# Fitting a helical minibinder to GreA

This site on the bacterial transcription elongation factor GreA sets charge beside nonpolar surface. An acidic loop carries a phenylalanine among its carboxylates, a hydrophobic patch lies next to an arginine, and a proline-glycine loop offers little side chain to grip. A binder must cover the nonpolar parts without cutting charged groups off from water and leaving them unpaired.

Target sequence: MTQPNYLTPEGEAKLNAELQELKGPKREELSKRLRSAIQMGDLSENADYHKAKEDQGFLEGRIQELEAILRNAIIIQETKSSGVIFIGSHVTIQEDTFDPETYHLVGPTEADPRQGRISYESPIGRALMDKKVGDVAEAETPGGKIKFKILKIE

Starting minibinder: MDEFDRLFEEIARLMAEFRASDDRDEKIAIAKRLRPVLKRLLRALLEEMEAAGDMSPREKARYQRRRKLVAESHREIMIWTLEL

Computed backbone of the complex, before any changes:
Amino acid sequence: MTQPNYLTPEGEAKLNAELQELKGPKREELSKRLRSAIQMGDLSENADYHKAKEDQGFLEGRIQELEAILRNAIIIQETKSSGVIFIGSHVTIQEDTFDPETYHLVGPTEADPRQGRISYESPIGRALMDKKVGDVAEAETPGGKIKFKILKIE
Amino acid sequence: MDEFDRLFEEIARLMAEFRASDDRDEKIAIAKRLRPVLKRLLRALLEEMEAAGDMSPREKARYQRRRKLVAESHREIMIWTLEL
Repeated sequence: MTQPNYLTPEGEAKLNAELQELKGPKREELSKRLRSAIQMGDLSENADYHKAKEDQGFLEGRIQELEAILRNAIIIQETKSSGVIFIGSHVTIQEDTFDPETYHLVGPTEADPRQGRISYESPIGRALMDKKVGDVAEAETPGGKIKFKILKIE
Repeated sequence: MDEFDRLFEEIARLMAEFRASDDRDEKIAIAKRLRPVLKRLLRALLEEMEAAGDMSPREKARYQRRRKLVAESHREIMIWTLEL
């Protein structure tokens, strides 16, 4: 039994769109390549056939991965009424007296710290979960403990 | 040399070492050294601003440049830490 995958509505939509692209146009294109290669004869030495089979393996593997993620997904609605940090929150935090920074708390598949998105599974993301404005969160990072004050939750 | 110049030079050296390193453990150690230096410089900058009262345009520009260095250095280290 696998753990739930928490996704934002936008994240779910992106994964669904990729899945439909793979199951539709990409799978059809690949089927055409395979049929064409088969019609050309000796399959054991046909480079086009072997490449197409390799691509088929990657395609079907990705489809299976996406289906598993989506099957176990719990869609988290972004809400501004909770007052508590949760998946989907935009959180403004401050380490000591340094300038505050705002992060969007998202799932691991959506994380990109340079774009302001941090994973709820990261040390910092875990430390922020369930905190309220005014709380101090402490994250255990490879470089040591870092403390943040929660200034704003949107 | 005053405390600002010393701290600026130390931050510049440590940031250069941080950016040049490809070793994860080395970068972690450098970041650990950088945080207290950045904090000390920021504290000194805030104290100077409070003591000055009205700043001339030149003094204000210098303060803003120094404050920006601290903020950018801290943000760079933070982003790298988040990518771990």

All structures and outcomes here are computed, so they are plausible predictions that no measurement has confirmed. Each trial mutates the working design, meaning the best one so far, and is compared with it. The binder docks through its helices 2 and 3. Its residues run from 1 to 84, while every target residue mentioned is numbered 95 or higher.

## The acidic loop around F98

In trial 1, H74V makes predicted binding weaker. On binder helix 3, H74 hydrogen-bonds to target E95 and rests against F98. Valine still touches F98 but cannot form the hydrogen bond, and binder V70 and M78 lose their contacts with F98 and F148, respectively. Histidine probably suits this spot because one ring serves both a carboxylate and an aromatic neighbour. H74 stays.

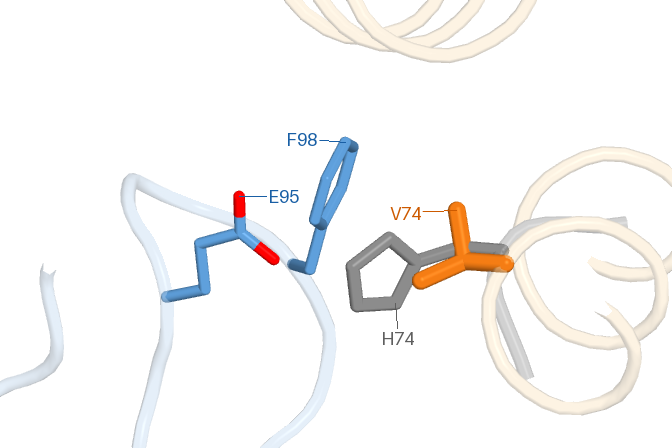
H74V beside target E95 and F98, with the old side chain in gray, the new one in orange and target residues in blue. Here and below, any dashes link polar atoms that lie close in one sampled model; a bond that most other predictions lack is treated as absent in the text.

Trial 2 introduces K39H/A44V/E50K, and the modelled interface improves. On helix 2, K39 lies against target D96 and F98 and forms a salt bridge with D96. Histidine trades that bridge for hydrogen bonds to E95 and D96 and fits against both acids and F98, while binder L42 gains contact with D96. Positions 44 and 50 have no steady target contact, so K39H is the likeliest cause, though it is not isolated. All three mutations enter the working design.

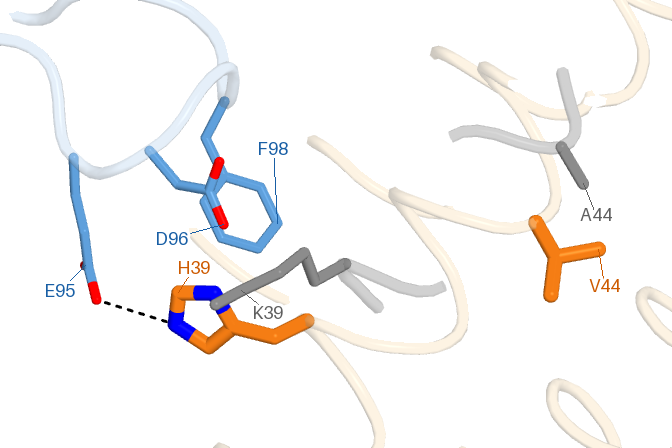
K39H and A44V, shown with target E95, D96 and F98.

With R35K/L42Y/R43L in trial 3, predicted binding is much weaker. Along helix 2, lysine keeps the salt bridge from position 35 to target E95 but loses arginine's contact with I146. Tyrosine at 42 retains F98 and hydrogen-bonds to D99, abandoning D96 and T97. R43L removes a salt bridge to D96, and binder H39 lets go of E95 and F98. The damage seems spread across the loop, and the set is dropped.

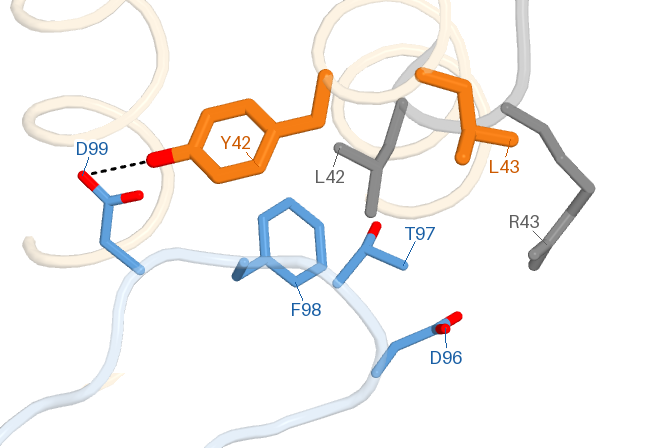
L42Y and R43L with target D96, T97, F98 and D99.

## The edges at R114 and T97

Trial 4, S56G/E83Q, leaves predicted binding about the same. Binder loop residue 56 has no steady target contact in either form. At the end of helix 3, glutamine preserves E83's contact with target P113 but gives up its salt bridge to R114. That bridge appears to add little, perhaps because water competes for both charges. The working design is unchanged.

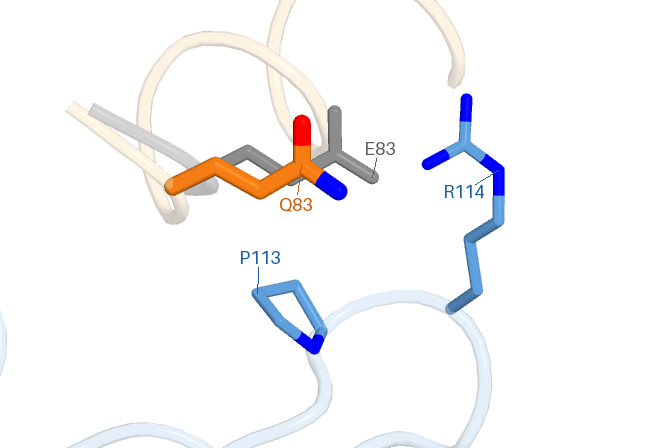
E83Q beside target P113 and R114.

The predicted effect of L46N/E59Q, in trial 5, is positive. L46 on helix 2 only grazes target T97, whereas asparagine hydrogen-bonds to it. Position 59 on helix 3 makes no lasting target contact before or after. An amide plausibly matches this polar edge better than leucine, although the two mutations are not tested separately. Both are carried forward.

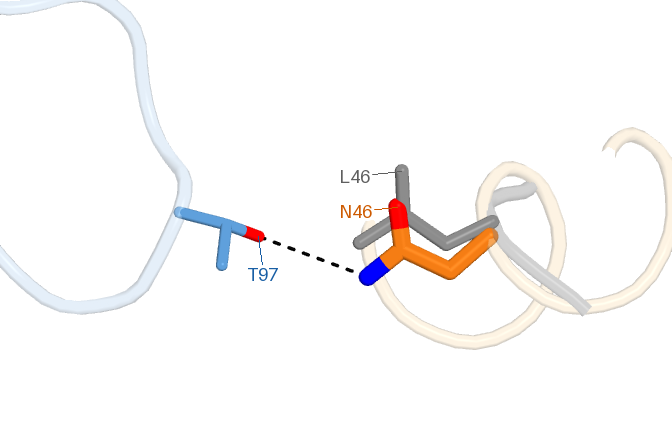
L46N next to target T97.

Trial 6 tests E83M alone, and the predicted effect is neutral. Methionine lies against target P113 and R114 as glutamate does, but cannot form the salt bridge. This supports the inference that a negative charge at binder position 83 is dispensable. The working design keeps E83.

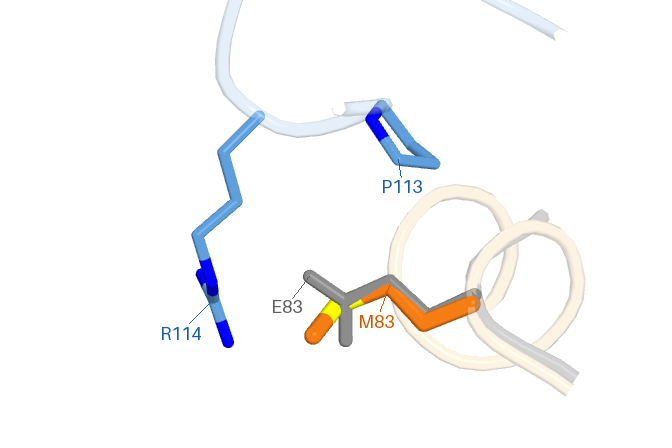
E83M with target P113 and R114.

## The hydrophobic patch and the P142 loop

In trial 7, N46Q/L82S/L84T, the modelled interface deteriorates. Glutamine at 46 maintains the hydrogen bond to target T97. L82 on helix 3 nestles among target Y103, P113, I118 and I124, of which the small, polar serine reaches only P113. At the binder's tail, L84's packing against P142 becomes a glancing threonine contact with P123 and P142. Binder H74 also loses packing with E95, and M78 with I146. Uncovering the hydrophobic patch is probably the main cost, but the combination cannot establish that. None is kept.

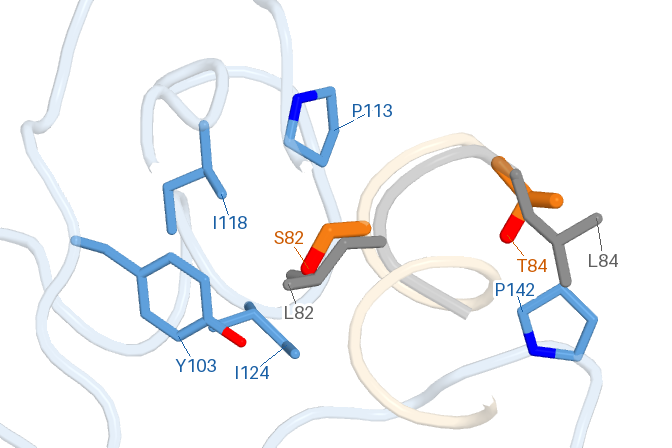
L82S and L84T with target Y103, P113, I118, I124 and P142.

Trial 8 makes the single mutation K32Y, and predicted binding is weaker. K32 on helix 2 rests against target G143. Tyrosine touches T141 as well, but binder I28 loses P142, and H39 loses its hydrogen bond and packing with D96. The rigid ring may shift the helix, gaining a local contact at the expense of others along it. K32 remains.

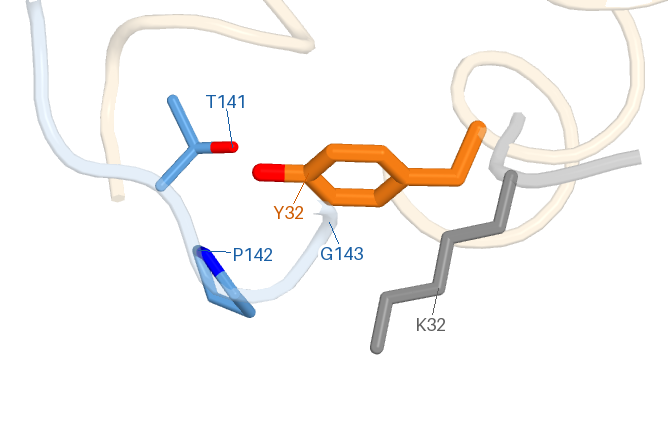
K32Y beside target T141, P142 and G143.

## Between the acidic loop and the I146 strand

For K32H/R35E/V70R in trial 9, the predicted effect is strongly negative. The variant cannot be placed reliably on the target, so its contacts are unknown. In the working design, K32 meets target G143, R35 pairs with E95 and lies against I146, and V70 touches F98. Repulsion between E35 and E95 is one plausible problem, and a charged arginine against F98 is another. All three mutations are discarded.

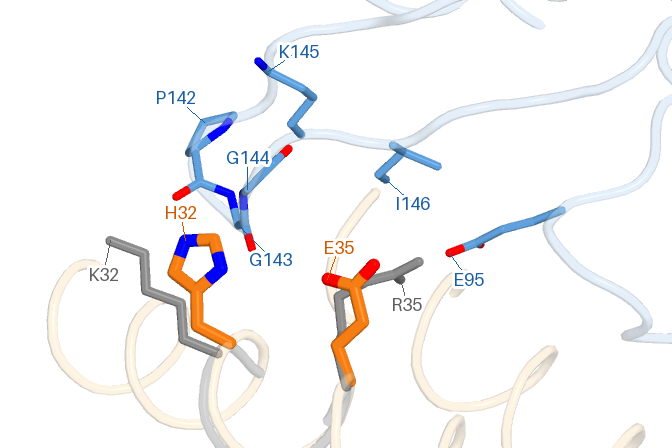
R35E and K32H laid onto the earlier design's pose, with target E95 and P142 through I146.

Trial 10 combines L42F/M78Y/E83F, and the modelled interface deteriorates sharply. Again no dependable docking emerges. Beforehand, binder L42 fits against target D96, T97 and F98, M78 against I146, and E83 against P113 and R114. Bulky aromatic rings may crowd a surface that more adaptable side chains can follow, but no single mutation can be blamed. The working design stands.

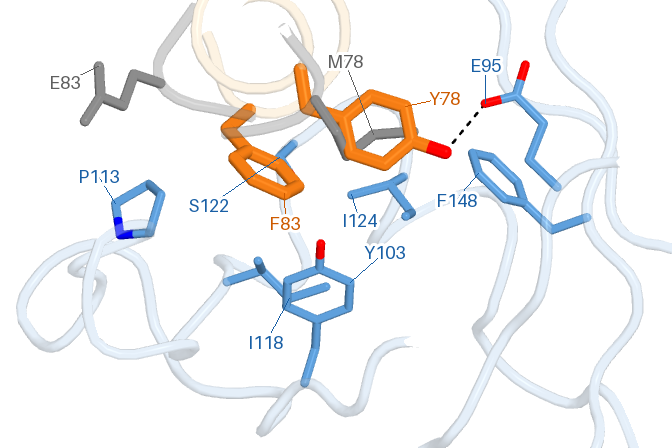
E83F and M78Y with target residues including Y103, P113, I118, I124 and F148.

H74A, in trial 11, weakens predicted binding. Alanine still touches target F98 but loses both the hydrogen bond and the packing with E95. Binder L38 and V70 also come away from F98, and R75 stops packing against E101. Together with H74V, this suggests that histidine both engages E95 and helps seat its neighbours around the loop. It is retained.

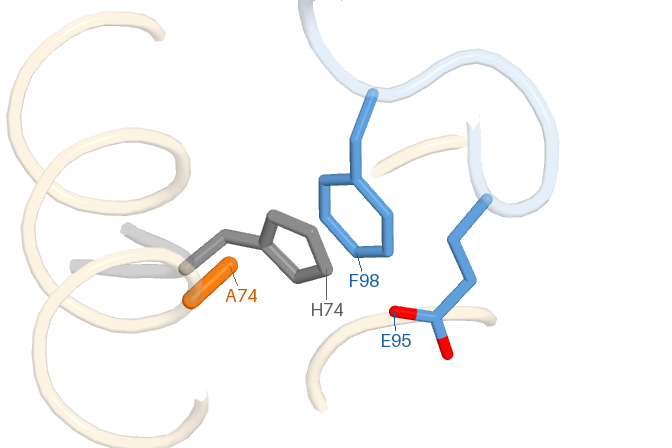
H74A beside target E95 and F98.

Trial 12 brings H39F/Q64E/T81I, with essentially no change in predicted binding. Phenylalanine covers target E95, D96 and F98 without histidine's hydrogen bonds. On helix 3, isoleucine at 81 adds I146 to the existing T141 contact, and position 64 has no steady partner. Binder R35 loses packing with I146, and H74 with E95. A ring's shape may matter more than hydrogen bonding at 39, or the accompanying mutations may offset a loss. The set is not adopted.

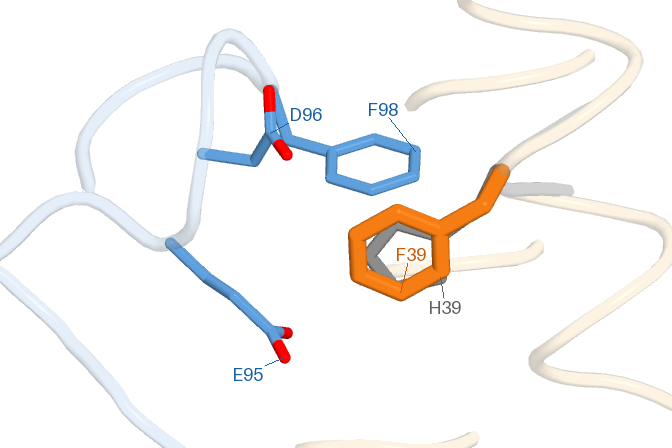
H39F with target E95, D96 and F98.

## The loops at R114, G143 and D99

In trial 13, R19Y makes predicted binding stronger. On helix 1, R19 has no steady target contact, and tyrosine only brushes target R114. Elsewhere, R114 switches its salt bridge from binder E83 to E76, T81 replaces M78 against I146, and H74 loses packing with E95. The faint direct contact hardly explains the gain, but removing a positive charge near R114 may let that arginine settle more favorably. Y19 joins the working design.

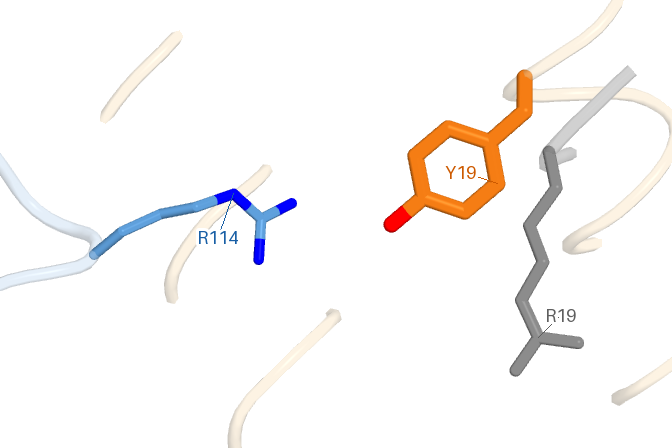
R19Y and target R114.

Trial 14, K32W/I79W/E83F, has a large negative predicted effect. Tryptophan at 32 spreads over target G143, G144 and I146, while binder I28 loses P142 and T81 loses T141 and I146. On helix 3, I79 sits against P113 and R114, which its tryptophan replacement merely skims. F83 keeps the P113 contact. Binder M78 gains Y103, and L82 gains I146 and F148, without rescuing the design. The I28 loss echoes K32Y and suggests that a large ring at 32 unsettles this loop's fit, though the other mutations may contribute. Nothing is carried forward.

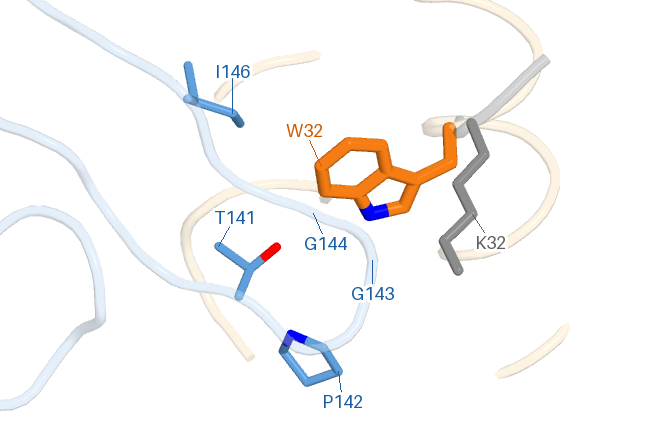
K32W with target T141, P142, G143, G144 and I146.

After V70M/T81M/E83S in trial 15, predicted binding is weaker. All three sit on helix 3. M70 still meets target F98 and S83 still meets P113, while M81 keeps I146 but exchanges T141 for G143. Binder R67 gains a hydrogen bond to the T97 backbone and L84 gains contact with P142, but A71 loses D99. These mixed changes do not clearly explain the result. The working design stays as it is.

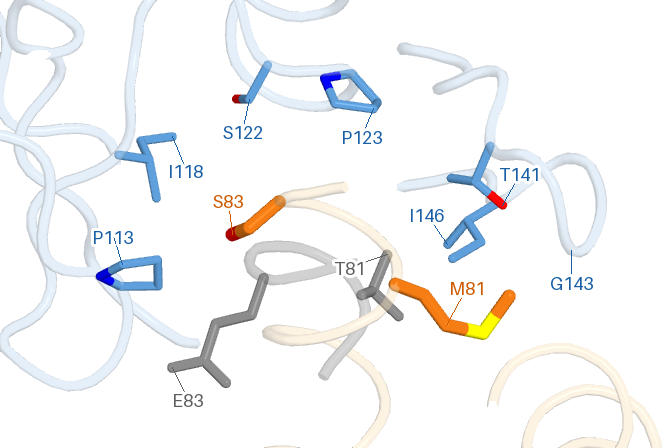
T81M and E83S with target residues including P113, T141, G143 and I146.

Trial 16 applies A31V/Q64E/R67H, and the modelled interface improves. On helix 2, valine reaches target G143, which alanine does not steadily touch. On helix 3, histidine replaces R67's salt bridge to D99 with a hydrogen bond, and position 64 again has no steady partner. Contact with I146 passes from binder T81 back to M78. A compact nonpolar group may suit the backbone left exposed at glycine, but its share cannot be separated from the others. All three are kept.

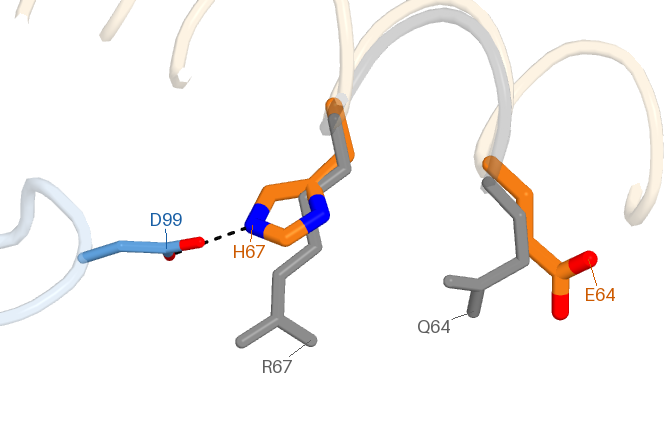
R67H and Q64E, shown with target D99.

## The whole interface

The best design overall carries R19Y/A31V/K39H/A44V/L46N/E50K/E59Q/Q64E/R67H. Its predicted binding is much stronger than that of the starting design, and its interface is modelled with confidence.

Final sequence: MDEFDRLFEEIARLMAEFYASDDRDEKIAIVKRLRPVLHRLLRVLNEEMKAAGDMSPRQKARYERRHKLVAESHREIMIWTLEL

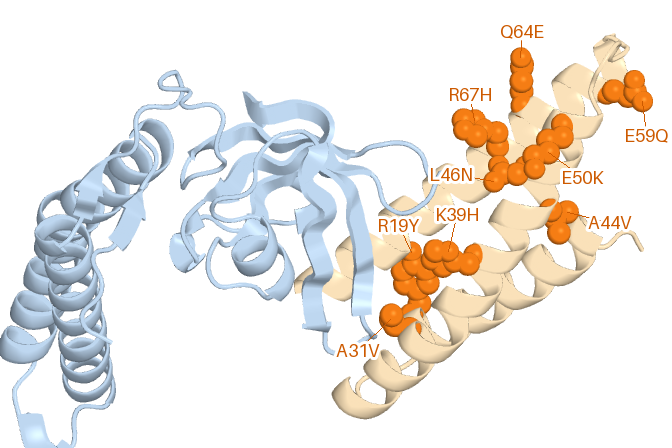
The final complex, with the target in pale blue, the binder in pale orange and side chains that differ from the start as orange spheres.

At the acidic loop, the predictions favor nonpolar packing around target F98, supplied by binder L38, L42 and V70, with polar partners alongside. H74 has the clearest support, as a ring that can also hydrogen-bond to E95. Evidence from combined mutations favors a ring such as histidine at 39, arginines at 35 and 43 for E95 and D96, an amide at 46 for T97, and a hydrogen-bonding residue at 67 for D99.

Across the rest of the site, the predictions favor leucine at binder position 82 in the hydrophobic patch, isoleucine at 79 beside P113, and modest aliphatic side chains at 28 and 31 against P142 and G143. Near target R114, tyrosine is preferred to arginine at 19, while position 83 tolerates glutamine or methionine.

They disfavor small nonpolar residues at 74 and a large ring at 32. Less certainly, they argue against an acid at 35, a small polar residue at 82, and several new aromatics at once. An added contact is best judged together with what the rest of the helix gives up to make it.